The target is an ankyrin repeat protein from Moumouvirus, and the sequence used here may cover only one domain of it.

Target sequence: MDFANYYGSDSEILDWWLNSGLELKYTEKAMNLASQKGYINKLNWWLKSGLELKYTKEAFNFDCNERDKQIVIDWWNSSGLRNKKLIYF

The binder, a 93-residue helical miniprotein, sits on a site formed by the target's helices and adjoining loops.

Starting binder sequence: SLEKMLEKMEKEANAVIAKIANAKSKKELRKLVKEYANVLLKYVGDKELRKAINRFKDYMFKKIKSIKDFNYLKMKLMGYLASFTMLVIMHMQ

Folding the sequences together gives this model.
Amino acid sequence: MDFANYYGSDSEILDWWLNSGLELKYTEKAMNLASQKGYINKLNWWLKSGLELKYTKEAFNFDCNERDKQIVIDWWNSSGLRNKKLIYF
Amino acid sequence: SLEKMLEKMEKEANAVIAKIANAKSKKELRKLVKEYANVLLKYVGDKELRKAINRFKDYMFKKIKSIKDFNYLKMKLMGYLASFTMLVIMHMQ
């Protein structure tokens, strides 16, 4: 089962984390890996998070089946993010 | 490797989260939240992150106490735990 039902629209846990005193650290690795592996729910989490989105062209070095690859390509095309990176699909 | 360890931790955490969908009582939900926290604590050595995991567990116990609609509670808990798992993974990377 994917994460679609687990990641609601609210940011309550992110807010809780930030109030905990822990640093929020992340790099392009998080979104790149999610894209490469076809983890649509993680990509959606990032899109809804309000955090700065970090990714590189390595996001398009897919390591997943052809069905999941096409789903991720469609996700990028619909996200409004693709036009900044000259994505070659 | 760190990436392999984090993938294993995430898979185990998600397995516990999936059990929430079939929970039948708040007592069972509290048990599953404890099991989830223990999964994370198996992999996390950092003292401050371990404290955060235990505080998150207590925060979820408060949610279990305060939310009246049981089906809504299950859906919220699954989402809360999945989001917290993401934040823990990000912190360890």
């Amino acid at each position: 089962m994917d994460f679609a039902n687990y990641y609601g629209s609210d940011s309550e846990i992110l807010d809780w984390w930030l109030n905990s005193g822990l640093e929020l650290k992340y790099t392009e690795k998080a979104m790149n890996l999610a894209s490469q592996k076809g983890y649509i729910n993680k990509l959606n989490w990032w899109l809804k998070s309000g955090l700065e989105l970090k990714y590189t062209k390595e996001a398009f070095n897919f390591d997943c089946n052809e069905r999941d690859k096409q789903i991720v390509i469609d996700w990028w095309n619909s996200s409004g993010l693709r036009n900044k990176k000259l994505i070659y699909f | 490797s760190l990436e392999k360890m984090l993938e294993k931790m995430e898979k185990e955490a998600n397995a516990v989260i999936a059990k929430i969908a079939n929970a039948k009582s708040k007592k069972e939900l509290r048990k599953l939240v404890k099991e989830y926290a223990n999964v994370l604590l198996k992999y996390v050595g950092d003292k401050e992150l371990r404290k955060a995991i235990n505080r998150f567990k207590d925060y979820m116990f408060k949610k279990i106490k305060s939310i009246k609609d049981f089906n809504y509670l299950k859906m919220k808990l699954m989402g809360y735990l999945a989001s917290f798992t993401m934040l823990v993974i990000m912190h360890m990377q």

On the target, the site includes nonpolar Ile13, Leu14, Trp16 and Trp17 and charged Asp10, Glu12 and Lys42. The binder meets it mainly with helices 3 and 4. All structures and binding outcomes here are computed, not measured. Each design changes the parent, meaning the best binder so far.

## Design 1: L87W

The predicted binding call for L87W is a large loss. In the parent, Leu87 on helix 4 nestles among the target's Ile13, Leu14, Trp17 and Trp45. With tryptophan there, the binder finds no reliable placement, probably because the double ring is too bulky for this hydrophobic pocket. The starting binder remains the parent.

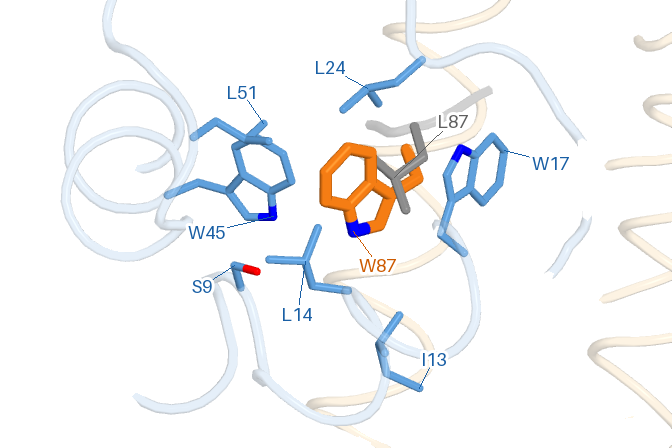
L87W among target Ile13, Leu14, Trp17 and Trp45, with the old side chain gray, the new one orange and target residues blue. Here and below, any dashes link polar atoms that lie close in one sampled model; the discussion ignores those that don't recur across predictions.

## Design 2: Y80R and H91Q

Modeling suggests that with Y80R and H91Q the binder retains its affinity. On helix 4, Arg80 replaces tyrosine's hydrogen bond to target Glu12 with salt bridges to both Asp10 and Glu12. Gln91 stays against target Trp17 and reaches Lys25, but lacks histidine's hydrogen bond to the Glu23 backbone. The binder shifts without a net benefit, and neither change is kept.

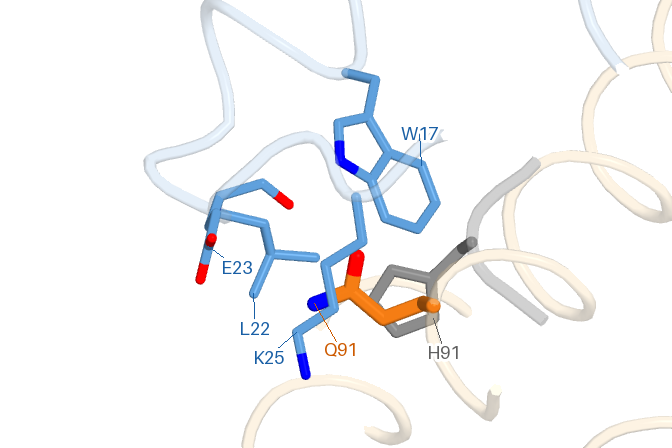
H91Q beside target Trp17, Leu22, Glu23 and Lys25.

## Design 3: L87I and M90S

Once L87I and M90S are made, the binder is expected to grip about as tightly as the parent. Ile87, similar in size and character to leucine, fills the same pocket. One turn along, Ser90 gives up methionine's contacts with target Tyr26 and Trp45, retaining Trp46. A new backbone hydrogen bond from binder His91 to target Lys25 may compensate. The parent stays.

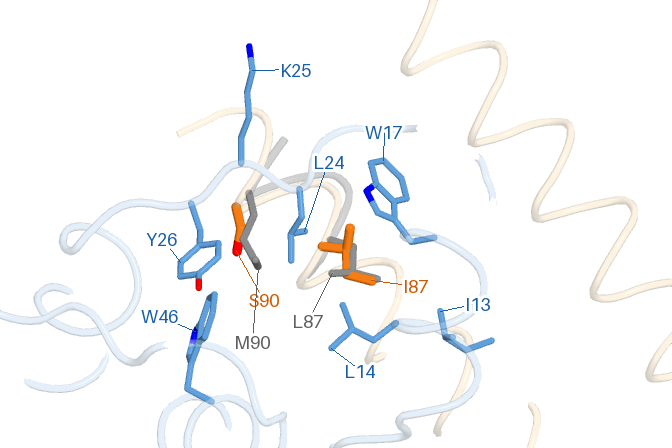
L87I and M90S with target Ile13, Leu14, Trp17, Tyr26 and Trp46.

## Design 4: M60L and V88I

For M60L with V88I, the predicted binding outlook is neutral. Met60 on helix 3 only grazes target Ile13, and Leu60 makes no lasting contact. On helix 4, Ile88 rests on target Trp17 just as valine does, so its extra carbon finds no new partner. Both changes are dropped.

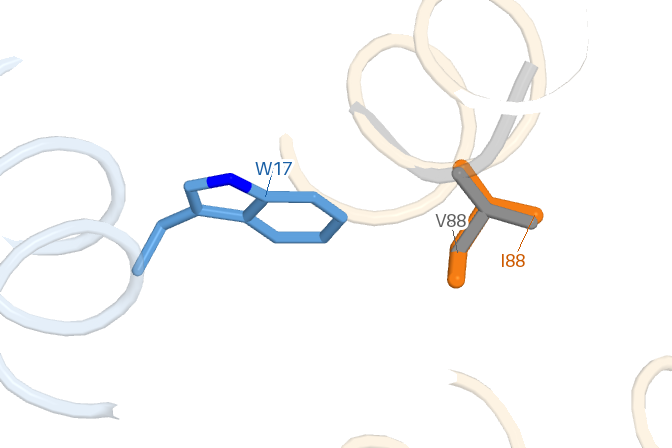
V88I against target Trp17.

## Design 5: Y80W

The computed effect of Y80W is that binding gets neither stronger nor weaker. Trp80 still lies against the target's Glu12 and Ile13, while its hydrogen bond goes to Asp10 instead of Glu12. One ring bearing a donor seems to serve as well as another beside these acids. Tyr80 stays.

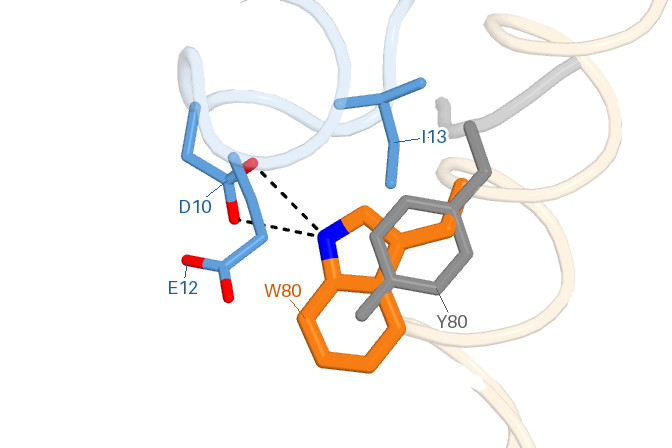
Y80W beside target Asp10, Glu12 and Ile13.

## Design 6: R55A and F56M

The predicted call for R55A with F56M is no change. Both helix 3 positions still touch target Trp16, but Met56 loses phenylalanine's contact with Ile13. That target residue also parts from binder Tyr80 and Leu87 while meeting Tyr59. The packing appears able to rearrange at little cost, and the parent is unchanged.

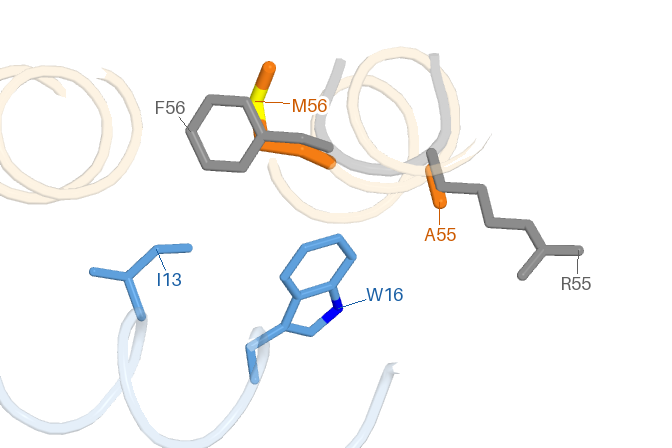
R55A and F56M next to target Ile13 and Trp16.

## Design 7: K63R

Modeling indicates that K63R leaves affinity where it is. Arginine at this helix 3 position forms the same salt bridge to target Glu12 as lysine, so either positive side chain seems adequate. Lys63 is retained.

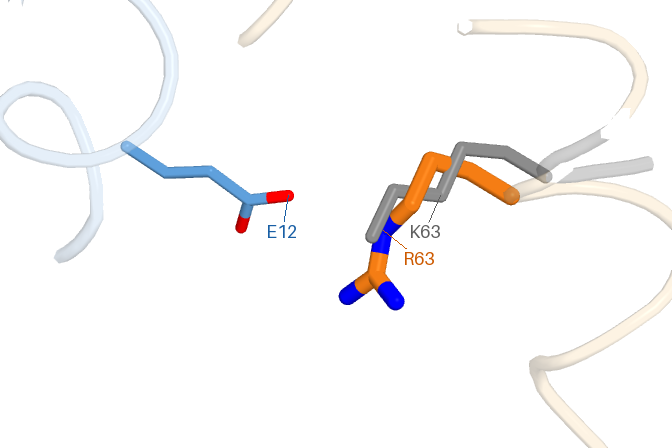
K63R facing target Glu12.

## Design 8: A52V and L87E

With A52V and L87E, the binder is predicted to grip far more loosely than the parent, and no dependable complex emerges. In the parent, Ala52 on helix 3 just brushes target Trp16 and Leu22, whereas Leu87 sits in the hydrophobic pocket. Burying glutamate's charge there is the likelier cause, though the pair is not separated. Both are discarded.

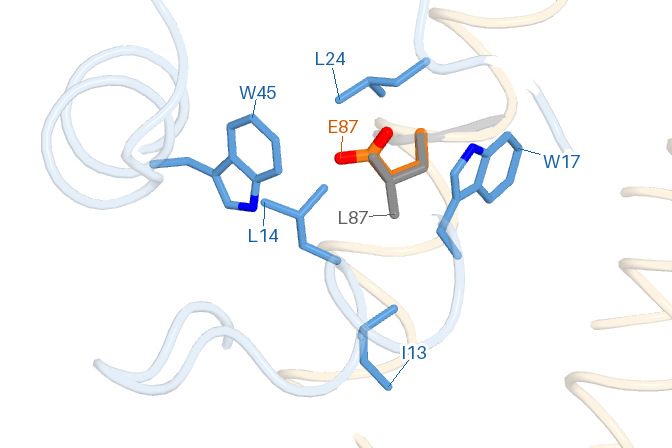
L87E, overlaid on the parent's pose, among target Ile13, Leu14, Trp17 and Trp45.

## Design 9: M78F and L87F

The modeled outlook for M78F with L87F is neutral. On helix 4, Phe78 lies against target Phe3, where methionine meets Tyr6. Phe87 keeps leucine's partners and adds target Leu24. The pocket apparently has room for a single ring, but the added contact brings no net gain, so the parent stands.

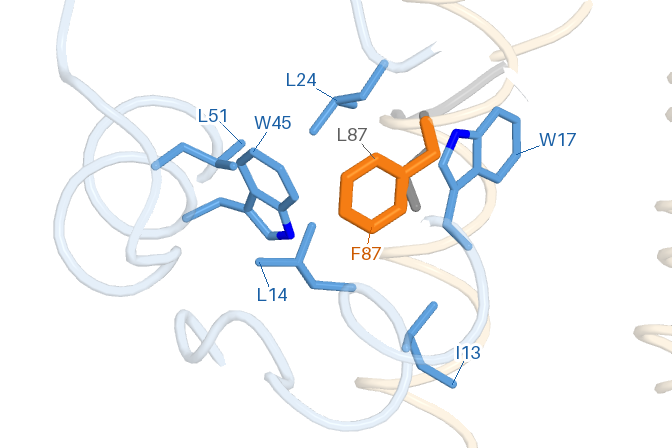
L87F among target Ile13, Leu14, Trp17, Leu24 and Trp45.

## Design 10: A18L and Y59V

The expected effect of A18L with Y59V is binding of about the same strength. Leu18 on helix 1 reaches target Phe3, which alanine does not. Val59 on helix 3 keeps a nonpolar contact with target Trp16 but cannot make tyrosine's hydrogen bond to Glu12. The effects may cancel, or both may be small. Neither change is adopted.

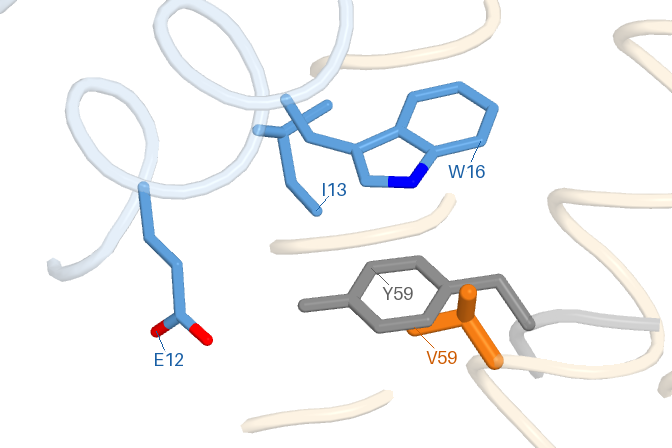
Y59V near target Glu12, Ile13 and Trp16.

## Design 11: S83T and H91Q

The predicted call for S83T with H91Q is a gain. On helix 4, Ser83 touches target Ile13, while Thr83, with its extra methyl, also rests against Lys42 and hydrogen-bonds to it. Gln91 again swaps the bond to the target's Glu23 backbone for contact with Lys25. The binder shifts, bringing its Met75 onto target Tyr7 and its Met90 onto Ala30. Neither change is tested alone on this parent, so the credit is shared. This design becomes the parent.

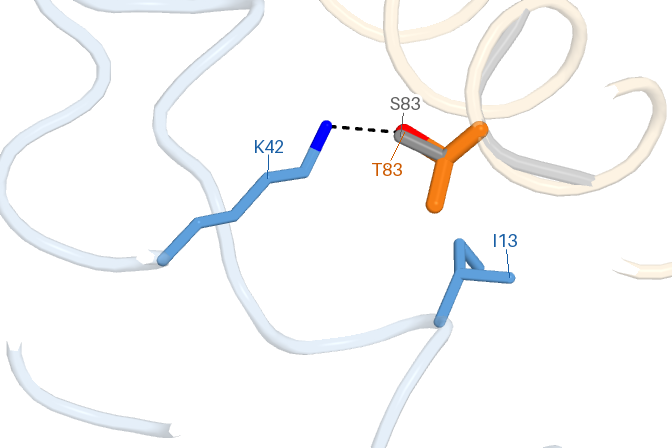
S83T beside target Ile13 and Lys42, with the old binder overlaid on the new pose.

## Design 12: Y59S

Modeling suggests that Y59S costs the binder affinity. Tyr59 now covers the target's Ile13 and Trp16 and bonds to Glu12, whereas Ser59 offers only a hydrogen bond to Trp16. The binder moves, and its Thr83 leaves target Lys42. Since valine is tolerated in design 10, albeit with another change and parent, nonpolar contact may matter more here than the Glu12 bond. Tyr59 stays.

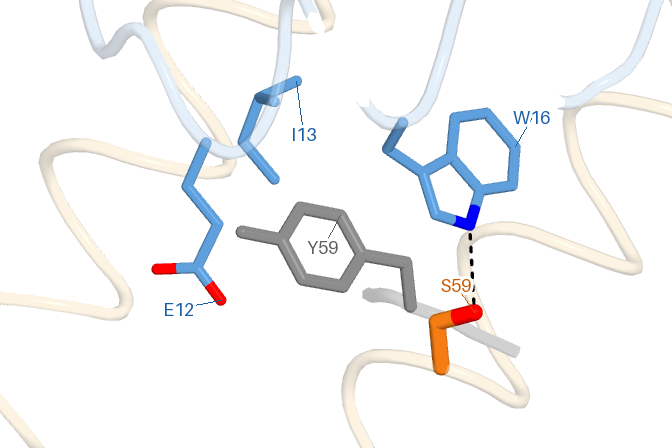
Y59S near target Glu12, Ile13 and Trp16.

## Design 13: Q93W

Once Q93W is made, the binder is expected to hold the target more loosely than the parent does. The binder's terminal Gln93 hardly reaches target Thr27 and Lys29, while Trp93 settles on Leu33. However, binder Thr83 loses target Lys42, which pairs with binder Glu10 instead, and Glu10 also nears the like-charged target Asp2. These disturbances seem to outweigh the new contact, and the change is dropped.

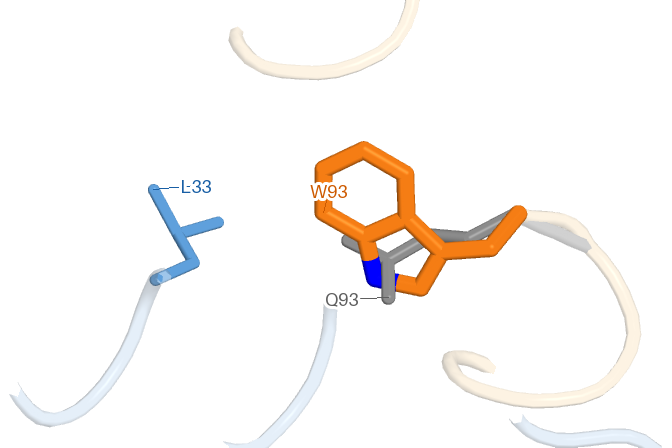
Q93W by target Leu33, with the old binder overlaid on the new pose.

## Design 14: L87F and Q93F

For L87F with Q93F, the predicted outlook is negative. Phe87 extends to the target's Leu24 and Trp45, and Phe93 lies on Ala30 and Leu33. The binder shifts, separating its Thr83 from target Lys42 and its Met75 from Tyr7. Designs 9 and 13 cast suspicion on the terminal ring, though either change could contribute. The parent is kept.

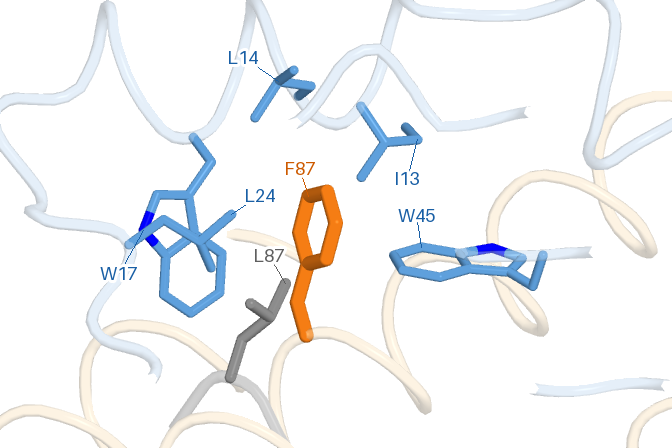
L87F within target Ile13, Leu14, Trp17, Leu24 and Trp45.

## Design 15: Y80F

The computed effect of Y80F is weaker binding. Phe80 lies against the target's Asp10, Glu12 and Ile13 but lacks the hydroxyl that bonds to Glu12, and binder Thr83 again loses target Lys42. Arginine and tryptophan, tolerated on the earlier parent, can both donate hydrogen bonds, which suggests that these acids need a polar partner. Tyr80 remains.

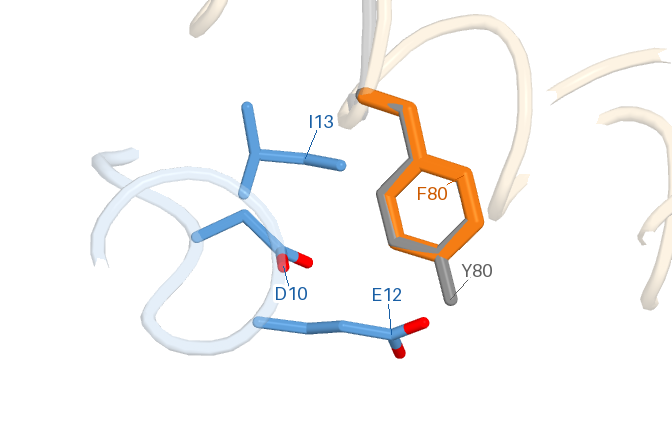
Y80F beside target Asp10, Glu12 and Ile13, with the old binder overlaid on the new pose.

## Design 16: F84H

The predicted call for F84H is a loss. Phe84 on helix 4 spans the target's Ile13, Trp16 and Trp17, while His84 holds only Trp17. The binder slides, breaking the contacts of its Arg55 with Trp16 and its Thr83 with Lys42. A smaller, more polar ring probably covers this hydrophobic surface poorly, and Phe84 is kept.

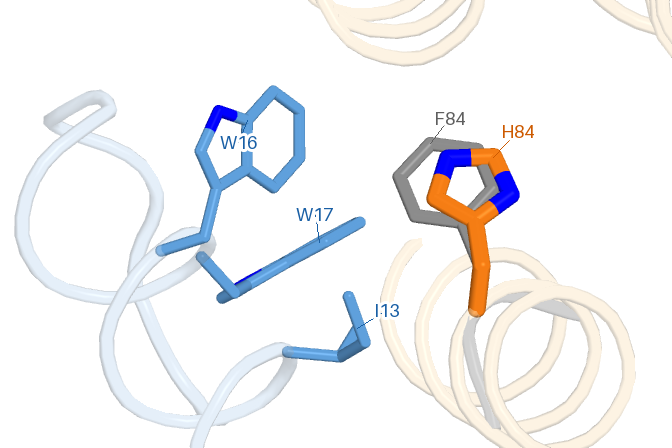
F84H against target Ile13, Trp16 and Trp17, with the old binder overlaid on the new pose.

## Design 17: M90E

Modeling indicates that the binder loses affinity upon M90E. Met90 rests on target Tyr26 and Ala30, but Glu90 leaves them and only skims Met1 and Lys25. The pose moves, and binder Thr83 releases target Lys42. With serine tolerated in design 3, the trouble may be the charge more than the missing methionine. The parent carries on.

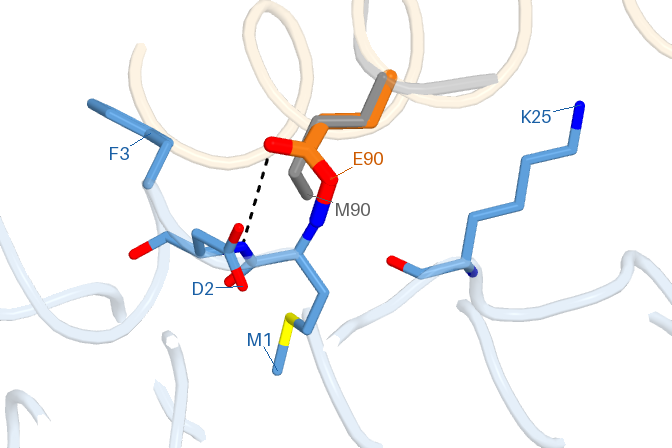
M90E near target Met1, Asp2, Phe3 and Lys25, with the old binder overlaid on the new pose.

## Design 18: A52L and Q91H

With A52L and Q91H, the binder is predicted to grip more loosely than the parent. Leu52 reaches across the target's Trp16, Trp17, Ser20 and Leu22, well beyond alanine's light touch. The restored His91 adds target Leu22 and bonds to the Glu23 backbone. Neither local effect explains the loss, but the binder shifts, taking its Thr83 off target Lys42 and its Met90 off Ala30. The pair is not kept.

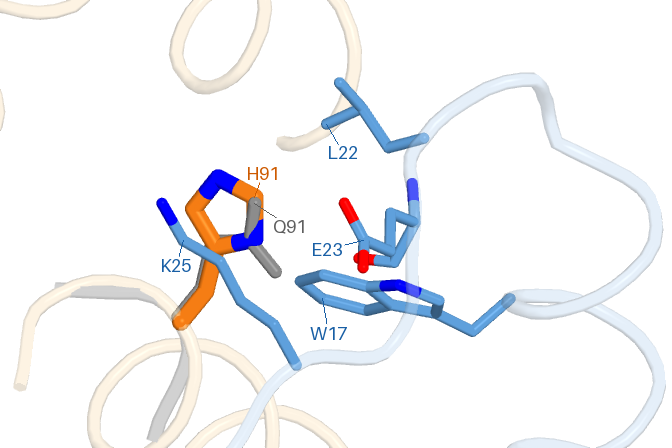
Q91H beside target Trp17, Leu22, Glu23 and Lys25, with the old binder overlaid on the new pose.

## Design 19: A52L

The modeled outlook for A52L alone is positive. Leu52 fills space that alanine leaves open against the target's Trp16, Trp17 and Leu22. Binder Arg55 gains a hydrogen bond to the target's Ser20 backbone, and binder Gln91 now meets Leu22 and bonds to the Glu23 backbone. Thr83 keeps its hold on target Lys42. The comparison with design 18 shows that, alongside Leu52, the predictions prefer glutamine to histidine at 91. A52L is carried forward.

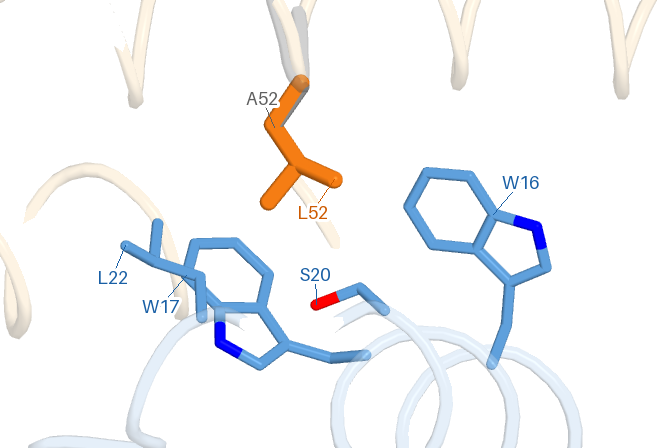
A52L against target Trp16, Trp17, Ser20 and Leu22.

## What the target wants

The best design overall carries A52L, S83T and H91Q. It is predicted to bind far better than the starting binder, with a confidently modeled interface.

Final binder sequence: SLEKMLEKMEKEANAVIAKIANAKSKKELRKLVKEYANVLLKYVGDKELRKLINRFKDYMFKKIKSIKDFNYLKMKLMGYLATFTMLVIMQMQ

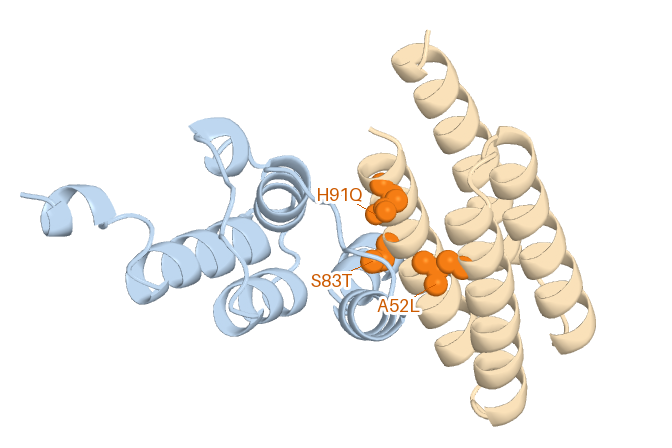
The whole final complex, with the target pale blue, the binder pale orange and side chains that differ from the start as orange spheres.

The predictions favor a nonpolar core over the target's Ile13, Leu14, Trp16 and Trp17. On the binder, that means phenylalanine at 84, a medium hydrophobic residue such as leucine at 87, and leucine at 52 reaching toward target Leu22. Tyr59 and Met90 extend this packing.

Around the core, they favor polar partners: a hydrogen-bond donor at 80 and a positive side chain at 63 for the target's acidic Asp10 and Glu12 patch, threonine at 83 for Lys42, and glutamine at 91 for the loop from Leu22 to Lys25. The Thr83 link to Lys42 disappears in every weaker prediction after design 11, though it may mark a good pose without causing it.

The predictions argue against tryptophan and probably glutamate at binder position 87, histidine at 84, serine at 59, phenylalanine at 80, glutamate at 90 and bulky rings at 93. They favor added contacts that leave the rest of the interface in place.